# Reading a minibinder interface on an MKRN2 opposite strand protein-like target

The target is an MKRN2 opposite strand protein-like sequence from Chelicerata, possibly one domain of the full protein: MHGDPGILCFQHCKREAKIFCFKLPKTCRLCGGDLETSELRIPPFRVPYPFISAKNVPCCVVIKPTTGNFLCNYRNSSDLHIGVTSSEGDVYEFDKEGLLTGKNEDWVECLAVPVVAKYDNTWKEFWDYTLQVVSTQEKWDCSRYHEENHNCYTFVLTFLRTLQLKELKSSLQNKMRFCMDFIIPRTRGAAKYIALFRILQKDGVCVQC

The starting design is a 65-residue minibinder: EYKIKDFDNPEDILEALRILFDLSDDDIEKLKNSDNFDEIIDLFFYGDSDDFKEAIEEILGIRLR

Modelled complex:
């Protein structure tokens, strides 16, 4: 199981200089001062880890790289795969093998996009019912899969459109709109964490002003 | 003593901002209730200091030192 590598951020001798590390160093990268005996301007904060198990994010759109995982493998040009979680966190997805449900072992380190700010039991039942109705349509047969016009995005968009949420109508016009509004903001945020992680793997410390 | 803080509770980031910019309780409440709070957290970790200050100033309607 992958997990949060525990990136820390603190400030020592310079108000606007953030220092990132996996483990608090003995000496400050900027001034050389002893961190065990001096006061920090800002104590170490754990940088929020953006990846989560789909099982823990009910009623969401979920995102992962088509191959590998975000932390180790993701690049700007990487193909993405998406799905939808039920109210119990089970992932529904469409790929070359057809409509798949409950393969949550493949979604342990994913990004989540909540569609609704809060839910009640009636909304959860409607969400799950809509998932059942859409996922059982004949068009999600593996022989119908097409990477350009009948793929994982087609399934997720069909599901979201079937919910008939007025506030989502403009975002669901087409795949480009959907990606601009929901996918790219999440992957852009994750990319910042990934880039920082790779710098820290290489250098052990990163300073940003 | 250096306890590691966590943003599962956003009050920790708000306290760091209070210390950094000497903000009032009213200022903290405005930041806490801002629609842009996720952006504030992102800028705290990943933004340069000028962009971060401008975002805070815009939300609070004040000028930071």
């Amino acid at each position: 199981m992958h997990g949060d590598p525990g990136i820390l951020c603190f400030q020592h001798c310079k108000r606007e200089a953030k220092i990132f590390c996996f483990k608090l160093p003995k000496t400050c990268r900027l001034c050389g001062g002893d961190l065990e005996t001096s006061e920090l301007r800002i104590p170490p904060f754990r940088v929020p880890y953006p990846f989560i198990s789909a099982k823990n994010v009910p009623c969401c759109v979920v995102i992962k790289p088509t191959t590998g995982n975000f932390l180790c493998n993701y690049r700007n040009s990487s193909d993405l795969h998406i799905g939808v979680t039920s109210s119990e966190g089970d992932v529904y997805e469409f790929d070359k093998e057809g409509l798949l449900t409950g393969k949550n072992e493949d979604w342990v380190e994913c990004l989540a996009v909540p569609v609704v700010a809060k839910y009640d039991n009636t909304w959860k039942e409607f969400w799950d019912y809509t998932l059942q109705v859409v996922s059982t349509q004949e068009k999600w047969d593996c022989s119908r899969y097409h990477e350009e016009n009948h793929n994982c995005y087609t399934f997720v968009l069909t599901f979201l459109r079937t919910l008939q949420l007025k506030e989502l109508k403009s975002s669901l016009q087409n795949k480009m709109r959907f990606c601009m509004d929901f996918i790219i903001p999440r992957t852009r945020g994750a990319a910042k964490y990934i880039a920082l992680f790779r710098i820290l793997q290489k250098d052990g410390v990163c300073v940003q002003c | 003593e250096y306890k590691i803080k966590d943003f599962d509770n956003p009050e920790d980031i708000l306290e760091a901002l209070r210390i950094l910019f000497d903000l009032s309780d009213d200022d903290i409440e405005k930041l806490k209730n801002s629609d842009n709070f996720d952006e504030i957290i992102d800028l705290f970790f990943y933004g340069d200091s000028d962009d971060f200050k401008e975002a805070i100033e815009e939300i609070l309607g004040i000028r930071l030192r």

The site consists mostly of target loops. One stretch, from Leu40 to Pro48, is rich in hydrophobic side chains but also carries Arg41 and Arg46. Another loop presents Arg15 and Glu16. Strands contribute Leu8, Cys9, Lys18 and Phe20, a helix supplies Lys192 and Tyr193, and Cys209 ends the chain.

Every structure here is a model, and every verdict on binding is computed from such models rather than measured. Each candidate makes substitutions in the binder and is compared with the parent sequence, the best design up to that point.

## 1. Arg65Gln

Problem: What happens when the binder's last residue loses its positive side chain through Arg65Gln?

Solution: The substitution is predicted to be tolerated, with no real gain, so the parent sequence stays. Arg65 makes a backbone hydrogen bond to the target's Arg15, which Gln65 only grazes. Elsewhere, binder Ser49 loses its backbone bond with target Cys209, while binder Phe44 settles against target Phe45. These changes may roughly cancel.

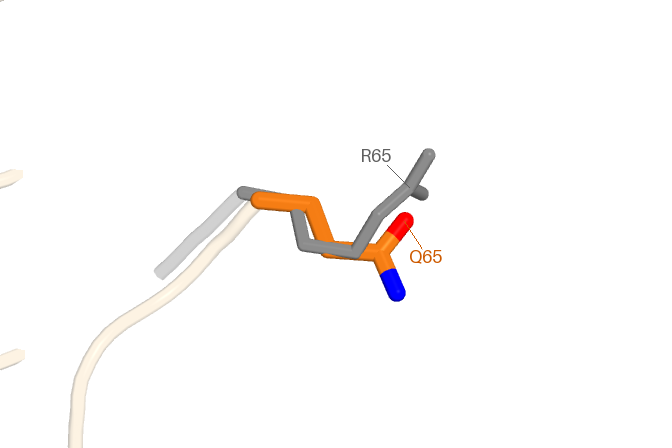
Arg65Gln, with the old side chain in gray and the new one in orange; target residues, blue in these close-ups, are too distant to be drawn here. Dashes in these pictures mark polar contacts in a single prediction; some don't hold up in repeat predictions, and the text doesn't count them.

## 2. Asp8Met and Phe45Ile

Problem: How does the binder fare with Asp8Met in its N-terminal loop and Phe45Ile in helix 3?

Solution: Predicted binding is essentially unchanged, and the pair is not carried forward. Met8 lies against the target's Arg46, which Asp8 hardly reaches. Ile45 keeps the phenylalanine's contacts with target Phe45, Val47 and Pro48 and its backbone bond to Lys18, but trades Cys9 for Phe20. The binder's Tyr2 and Lys5 lose some contacts as its Phe7 and Phe44 gain others. A sizeable aliphatic group seems able to serve in this hydrophobic patch, though one substitution could be masking the other.

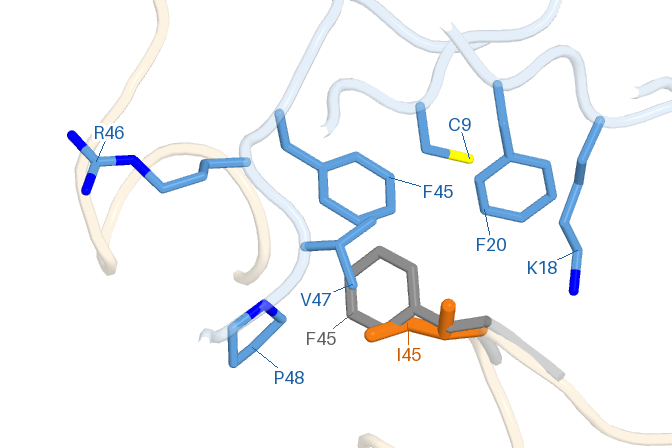
Phe45Ile beside target Cys9, Lys18, Phe20 and Phe45 through Pro48.

## 3. Tyr46Arg

Problem: What does Tyr46Arg, a positive charge in helix 3, do to the complex?

Solution: It is predicted to destabilize the complex severely and is dropped. In the parent sequence, Tyr46 rests on the target's Lys192 and Tyr193. The candidate has no reliable pose, so its contacts cannot be read. Plausibly, arginine both removes a useful flat ring and brings a like charge close to Lys192.

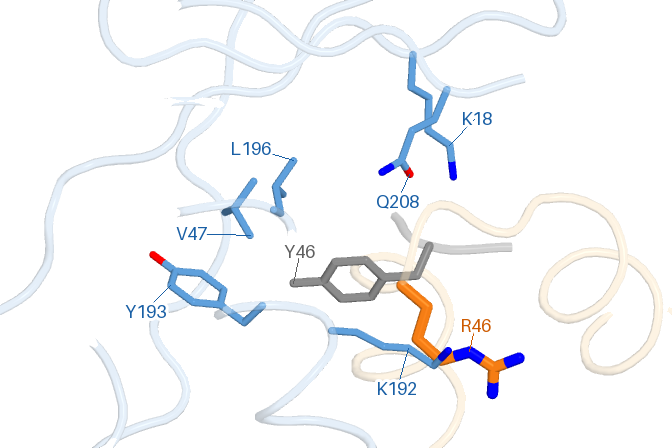
Tyr46Arg among target Lys18, Val47, Lys192, Tyr193, Leu196 and Gln208.

## 4. Ala16Tyr and Phe45Ala

Problem: What follows from enlarging a helix 1 residue with Ala16Tyr while shrinking a helix 3 residue with Phe45Ala?

Solution: The combination is expected to hurt badly, so the parent sequence stands. Originally, Ala16 touches the target's Phe45, and the binder's own Phe45 covers target Cys9, Phe45, Val47 and Pro48. The candidate cannot be placed with confidence. Tyrosine may crowd the interface, or alanine may leave the hydrophobic patch uncovered, but the blame cannot be divided.

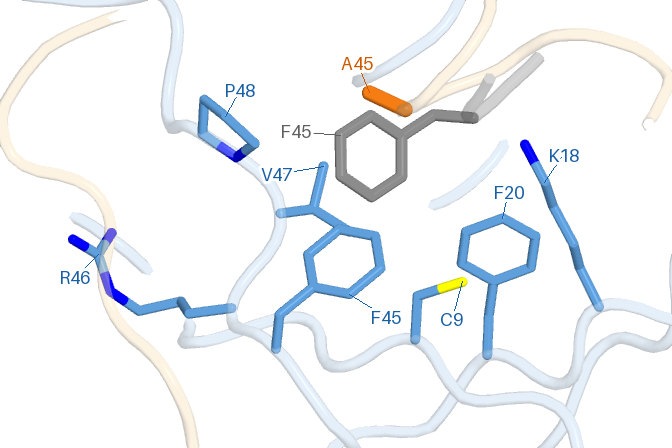
Phe45Ala with target Cys9, Lys18, Phe20 and Phe45 through Pro48.

## 5. Asp12Tyr

Problem: How does Asp12Tyr, which swaps an acid for an aromatic ring in helix 1, affect binding?

Solution: It is predicted to weaken binding and is set aside. Asp12 sits against the target's Phe45, but Tyr12 finds no lasting partner. Binder Lys5 also slips off that phenylalanine, and binder Gly47 loses its backbone bond to target Lys18. A new contact between binder Phe44 and target Phe45 apparently fails to compensate. An aromatic neighbor does not guarantee stacking, and this ring may simply be too bulky.

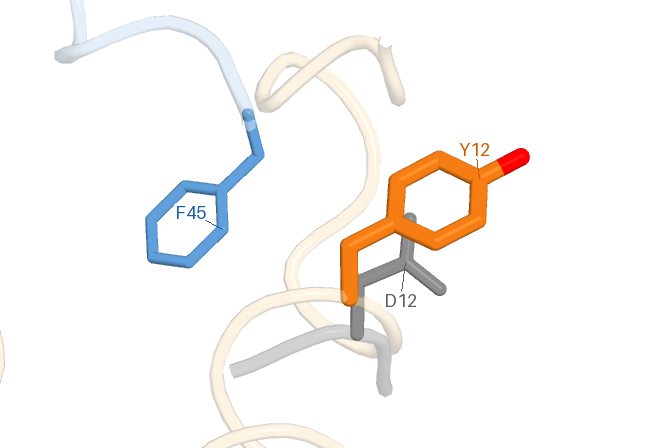
Asp12Tyr next to the target's Phe45.

## 6. Ile4Leu

Problem: What is the effect of Ile4Leu, an exchange of isomers in the N-terminal loop?

Solution: This substitution is predicted to be damaging and is not kept. Ile4 nestles against the target's Leu8 and Pro44, whereas the leucine candidate's pose is too uncertain to interpret. The two residues are similarly hydrophobic, so shape is the likelier cause. Isoleucine branches closer to the backbone, which may favor an extended conformation in this loop.

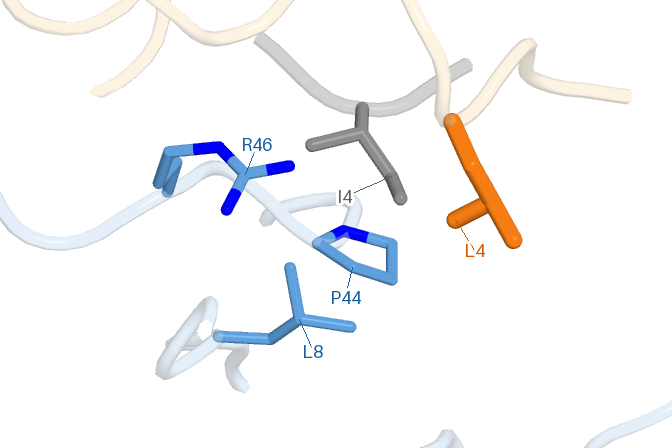
Ile4Leu near target Leu8, Pro44 and Arg46.

## 7. Phe44Gln and Arg65Trp

Problem: What comes of pairing Phe44Gln in helix 3 with Arg65Trp at the C-terminus?

Solution: A large loss of binding is predicted, and both are discarded. In the parent sequence, Phe44 and Arg65 make backbone hydrogen bonds to the target's Lys18 and Arg15, respectively. The candidate yields no trustworthy pose, and those bonds alone do not explain why. Phe44 might support the binder's fold, or tryptophan might fit poorly, but neither is tested alone.

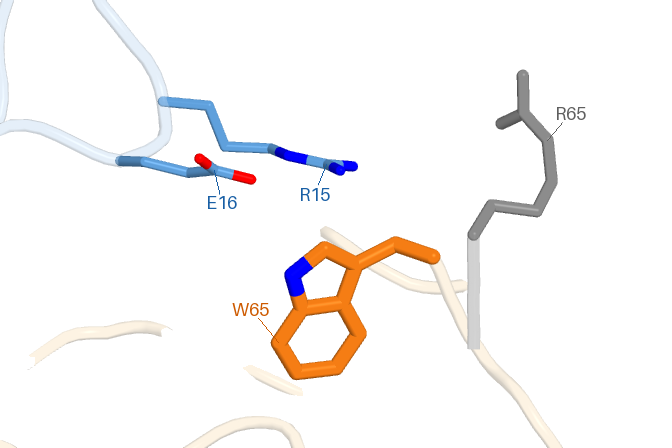
Arg65Trp near target Arg15 and Glu16, with the candidate laid onto the earlier design's pose.

## 8. Ser49Phe

Problem: How does the complex respond to Ser49Phe, a large ring replacing a small polar group in helix 4?

Solution: The substitution is predicted to strengthen binding greatly, and this candidate becomes the parent sequence. Ser49 touches and hydrogen-bonds to the target's Glu16. Phe49 gives up that bond but lies against both Glu16 and Arg15, while keeping the backbone bond with target Cys209. Charged side chains have nonpolar stems, and arginine's flat, positive tip can interact with an aromatic face. That broader contact probably outweighs an exposed hydrogen bond.

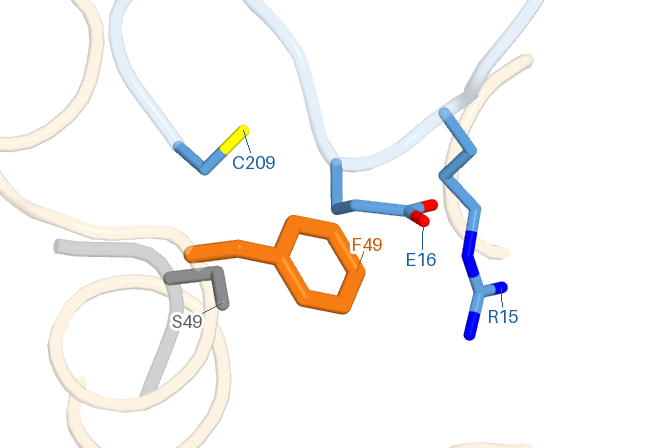
Ser49Phe with target Arg15, Glu16 and Cys209.

## 9. Ala16Ile

Problem: What does the extra bulk of Ala16Ile do in helix 1?

Solution: It is expected to make little difference, so alanine stays. In the current parent sequence, Ala16 already touches the target's Ile42 and Phe45, and Ile16 meets the same residues. Binder Phe44 picks up a contact with target Lys18, without evident benefit. There seems to be room here for a larger aliphatic group, but little reward.

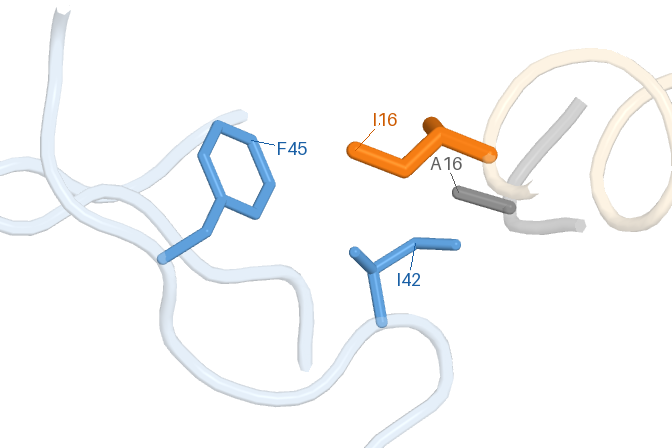
Ala16Ile facing target Ile42 and Phe45.

## 10. Lys5Ser

Problem: How does shortening an N-terminal loop residue through Lys5Ser play out?

Solution: It is expected to hurt, and lysine is retained. Lys5 pairs its backbone with the target's Pro44 and Arg46 and leans on target Phe45, while Ser5 holds no stable contact. Binder Tyr2 also loses its bond to target Ser38, and binder Phe7 leaves target Pro48, although the binder's Ile13 and Phe45 gain contacts. Serine has the same backbone atoms, so the long lysine side chain probably helps hold the segment where those atoms can pair.

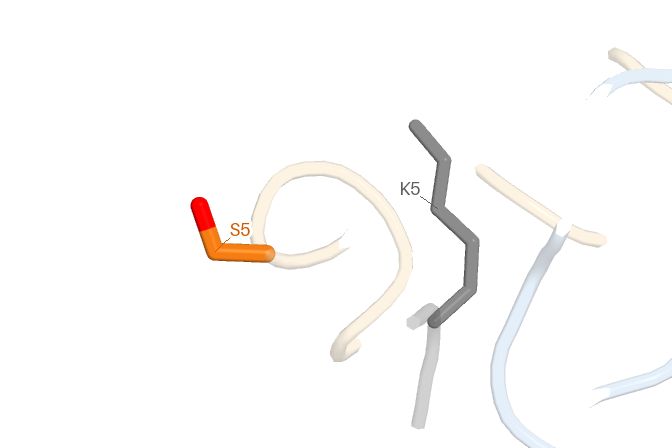
Lys5Ser, with the old binder laid onto the new pose and no target residue near enough to draw.

## 11. Phe7Asn and Arg63Lys

Problem: What results from Phe7Asn in the N-terminal loop together with Arg63Lys near the C-terminus?

Solution: The pair is predicted to stabilize the complex, and both enter the parent sequence. Asn7 preserves Phe7's contact with the target's Pro48 and adds a hydrogen bond to the backbone of target Arg46. Binder Leu43 also gains a backbone bond to target Lys18. Neither arginine nor lysine at position 63 engages the target consistently. That makes Asn7 the more visible explanation, but its contribution is not isolated.

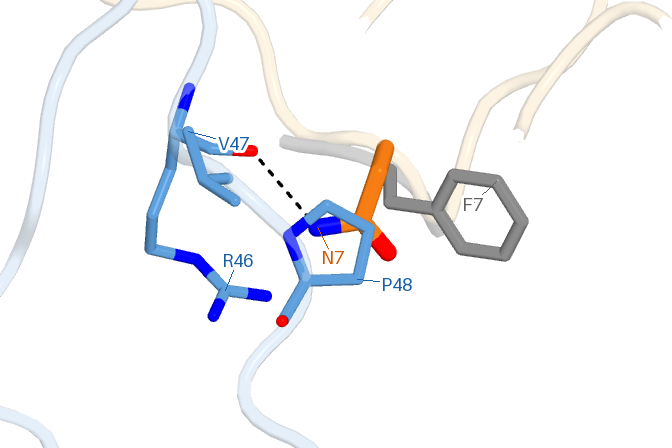
Phe7Asn alongside target Arg46, Val47 and Pro48.

## 12. Tyr46Phe

Problem: What changes when Tyr46Phe removes a hydroxyl from helix 3?

Solution: The substitution is predicted to be neutral and is not adopted. Phe46 keeps the tyrosine's contacts with target Lys192 and Tyr193 and adds Val47, while binder Asn7 gains packing against target Arg46. Taken with the arginine result, this suggests that the ring matters and the hydroxyl is dispensable.

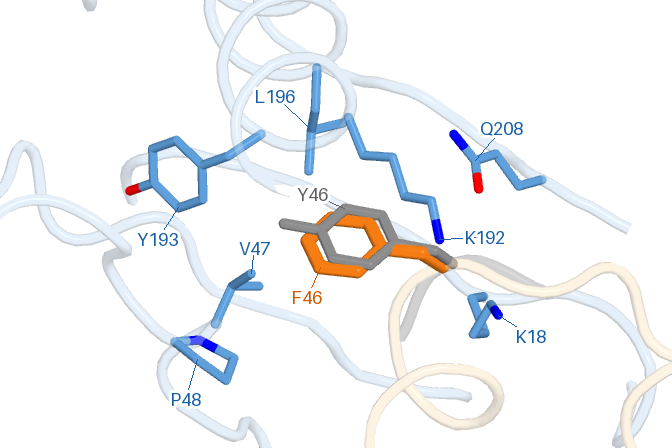
Tyr46Phe surrounded by target Lys18, Val47, Pro48, Lys192, Tyr193, Leu196 and Gln208.

## 13. Phe49Leu

Problem: How does an aliphatic side chain compare with an aromatic one in helix 4, as tested by Phe49Leu?

Solution: Leucine is predicted to weaken binding sharply, so Phe49 remains. Leu49 still touches the target's Glu16, but loses the contact with Arg15 and the backbone bond with Cys209. Binder Leu43's bond to target Lys18 disappears too. Hydrophobicity alone appears insufficient: neither serine nor leucine packs against Arg15 as the ring does.

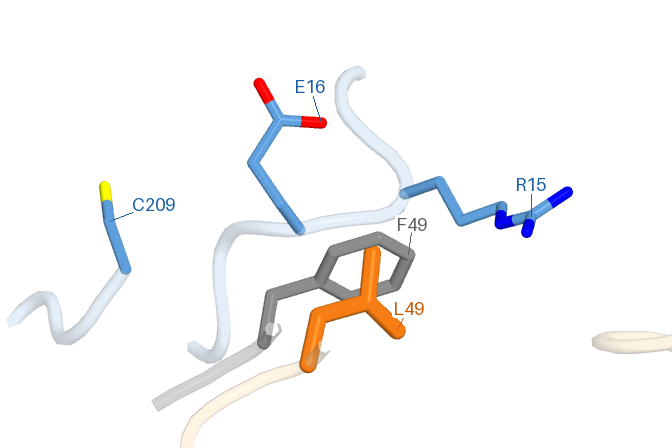
Phe49Leu with target Arg15, Glu16 and Cys209.

## 14. Ile4Leu and Phe45Val

Problem: What happens when Ile4Leu in the N-terminal loop is combined with Phe45Val in helix 3?

Solution: Together they are predicted to be very damaging, and neither is kept. The binder shifts on the target. Ile4 touches target Leu8 and Arg46 in the parent sequence, but Leu4 has no persistent contact, and binder Tyr2 lets go of target Ser38, Leu40 and Pro44. Val45 keeps target Val47 and gains Phe20 and a backbone bond to Lys18, yet loses Cys9, Phe45 and Pro48. New contacts from binder Ile13 and Ile19 do not appear to make up the difference. Since Ile4Leu is already unfavorable alone in an earlier parent sequence, valine's share is unclear.

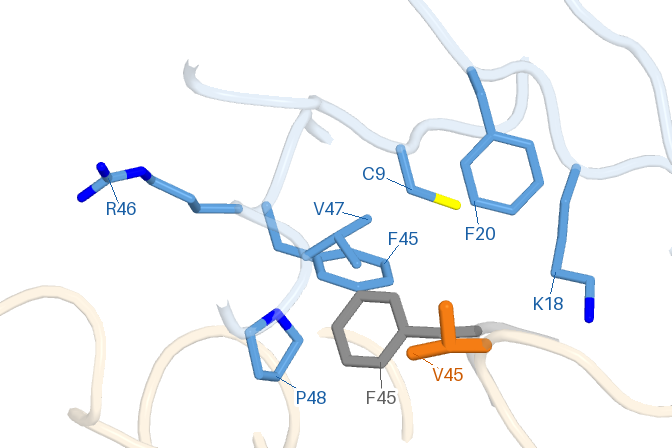
Phe45Val against target Cys9, Lys18, Phe20 and Phe45 through Pro48.

## 15. Asn7Pro

Problem: What does Asn7Pro, which constrains the backbone of the N-terminal loop, do to binding?

Solution: It is expected to help and is carried forward. Pro7 gives up the asparagine's hydrogen bond to the backbone of target Arg46, packing instead against that residue and Pro48. The binder's Leu43 and Phe44 also lose their backbone bonds to target Lys18, so added hydrogen bonding cannot explain the gain. Proline may fit snugly while holding the loop in a suitable shape. Like asparagine, it is more compact than the original phenylalanine.

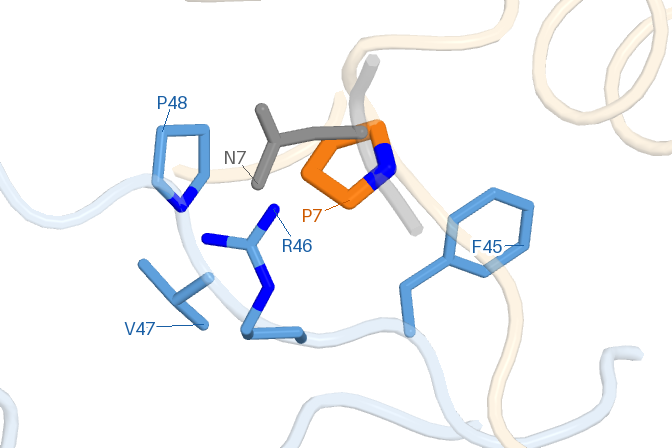
Asn7Pro beside target Phe45, Arg46, Val47 and Pro48.

## The resulting design

The best design overall is candidate 15: EYKIKDPDNPEDILEALRILFDLSDDDIEKLKNSDNFDEIIDLFFYGDFDDFKEAIEEILGIKLR

It differs from the start by Phe7Pro, Ser49Phe and Arg63Lys. It is predicted to bind far more strongly, and its interface is modeled with confidence.

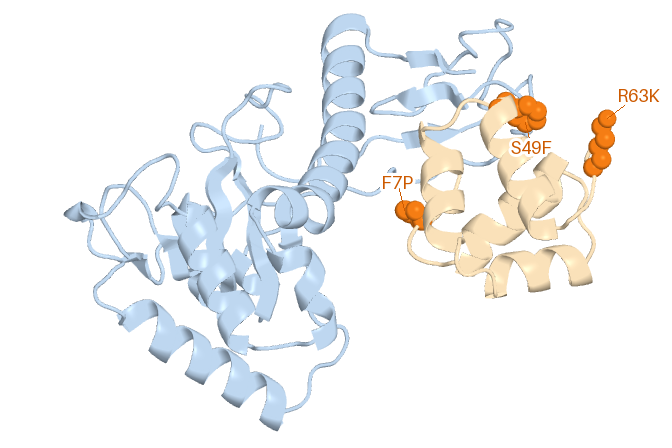
The whole final complex, with the target in pale blue, the binder in pale orange and the side chains that differ from the start as orange spheres.

## What the target wants from a binder

The predictions favor an N-terminal loop that closely follows the target's Leu40 to Pro48 stretch. On the binder, that means isoleucine at 4, a long side chain such as lysine at 5, and compact proline at 7. Binder Tyr2 covers target Leu24, Leu40 and Pro44, while binder Asp6 and Asp8 form salt bridges with target Arg46. Of these three, only Asp8 is varied, and it appears replaceable.

The binder's helices are predicted to do best with an aromatic ring at 49, where phenylalanine meets target Arg15 and Glu16, and tyrosine or phenylalanine at 46, against target Lys192 and Tyr193. Position 45 appears to need a substantial hydrophobic group for the patch around target Val47 and Pro48, though it is only changed in pairs. Position 16 accepts alanine or isoleucine, and glutamine can stand in at 65.

The models argue against leucine at 4 or 49, serine at 5 or 49, tyrosine at 12 and arginine at 46. Alanine or valine at 45, tyrosine at 16, glutamine at 44 and tryptophan at 65 also deserve caution, although each appears only alongside another substitution.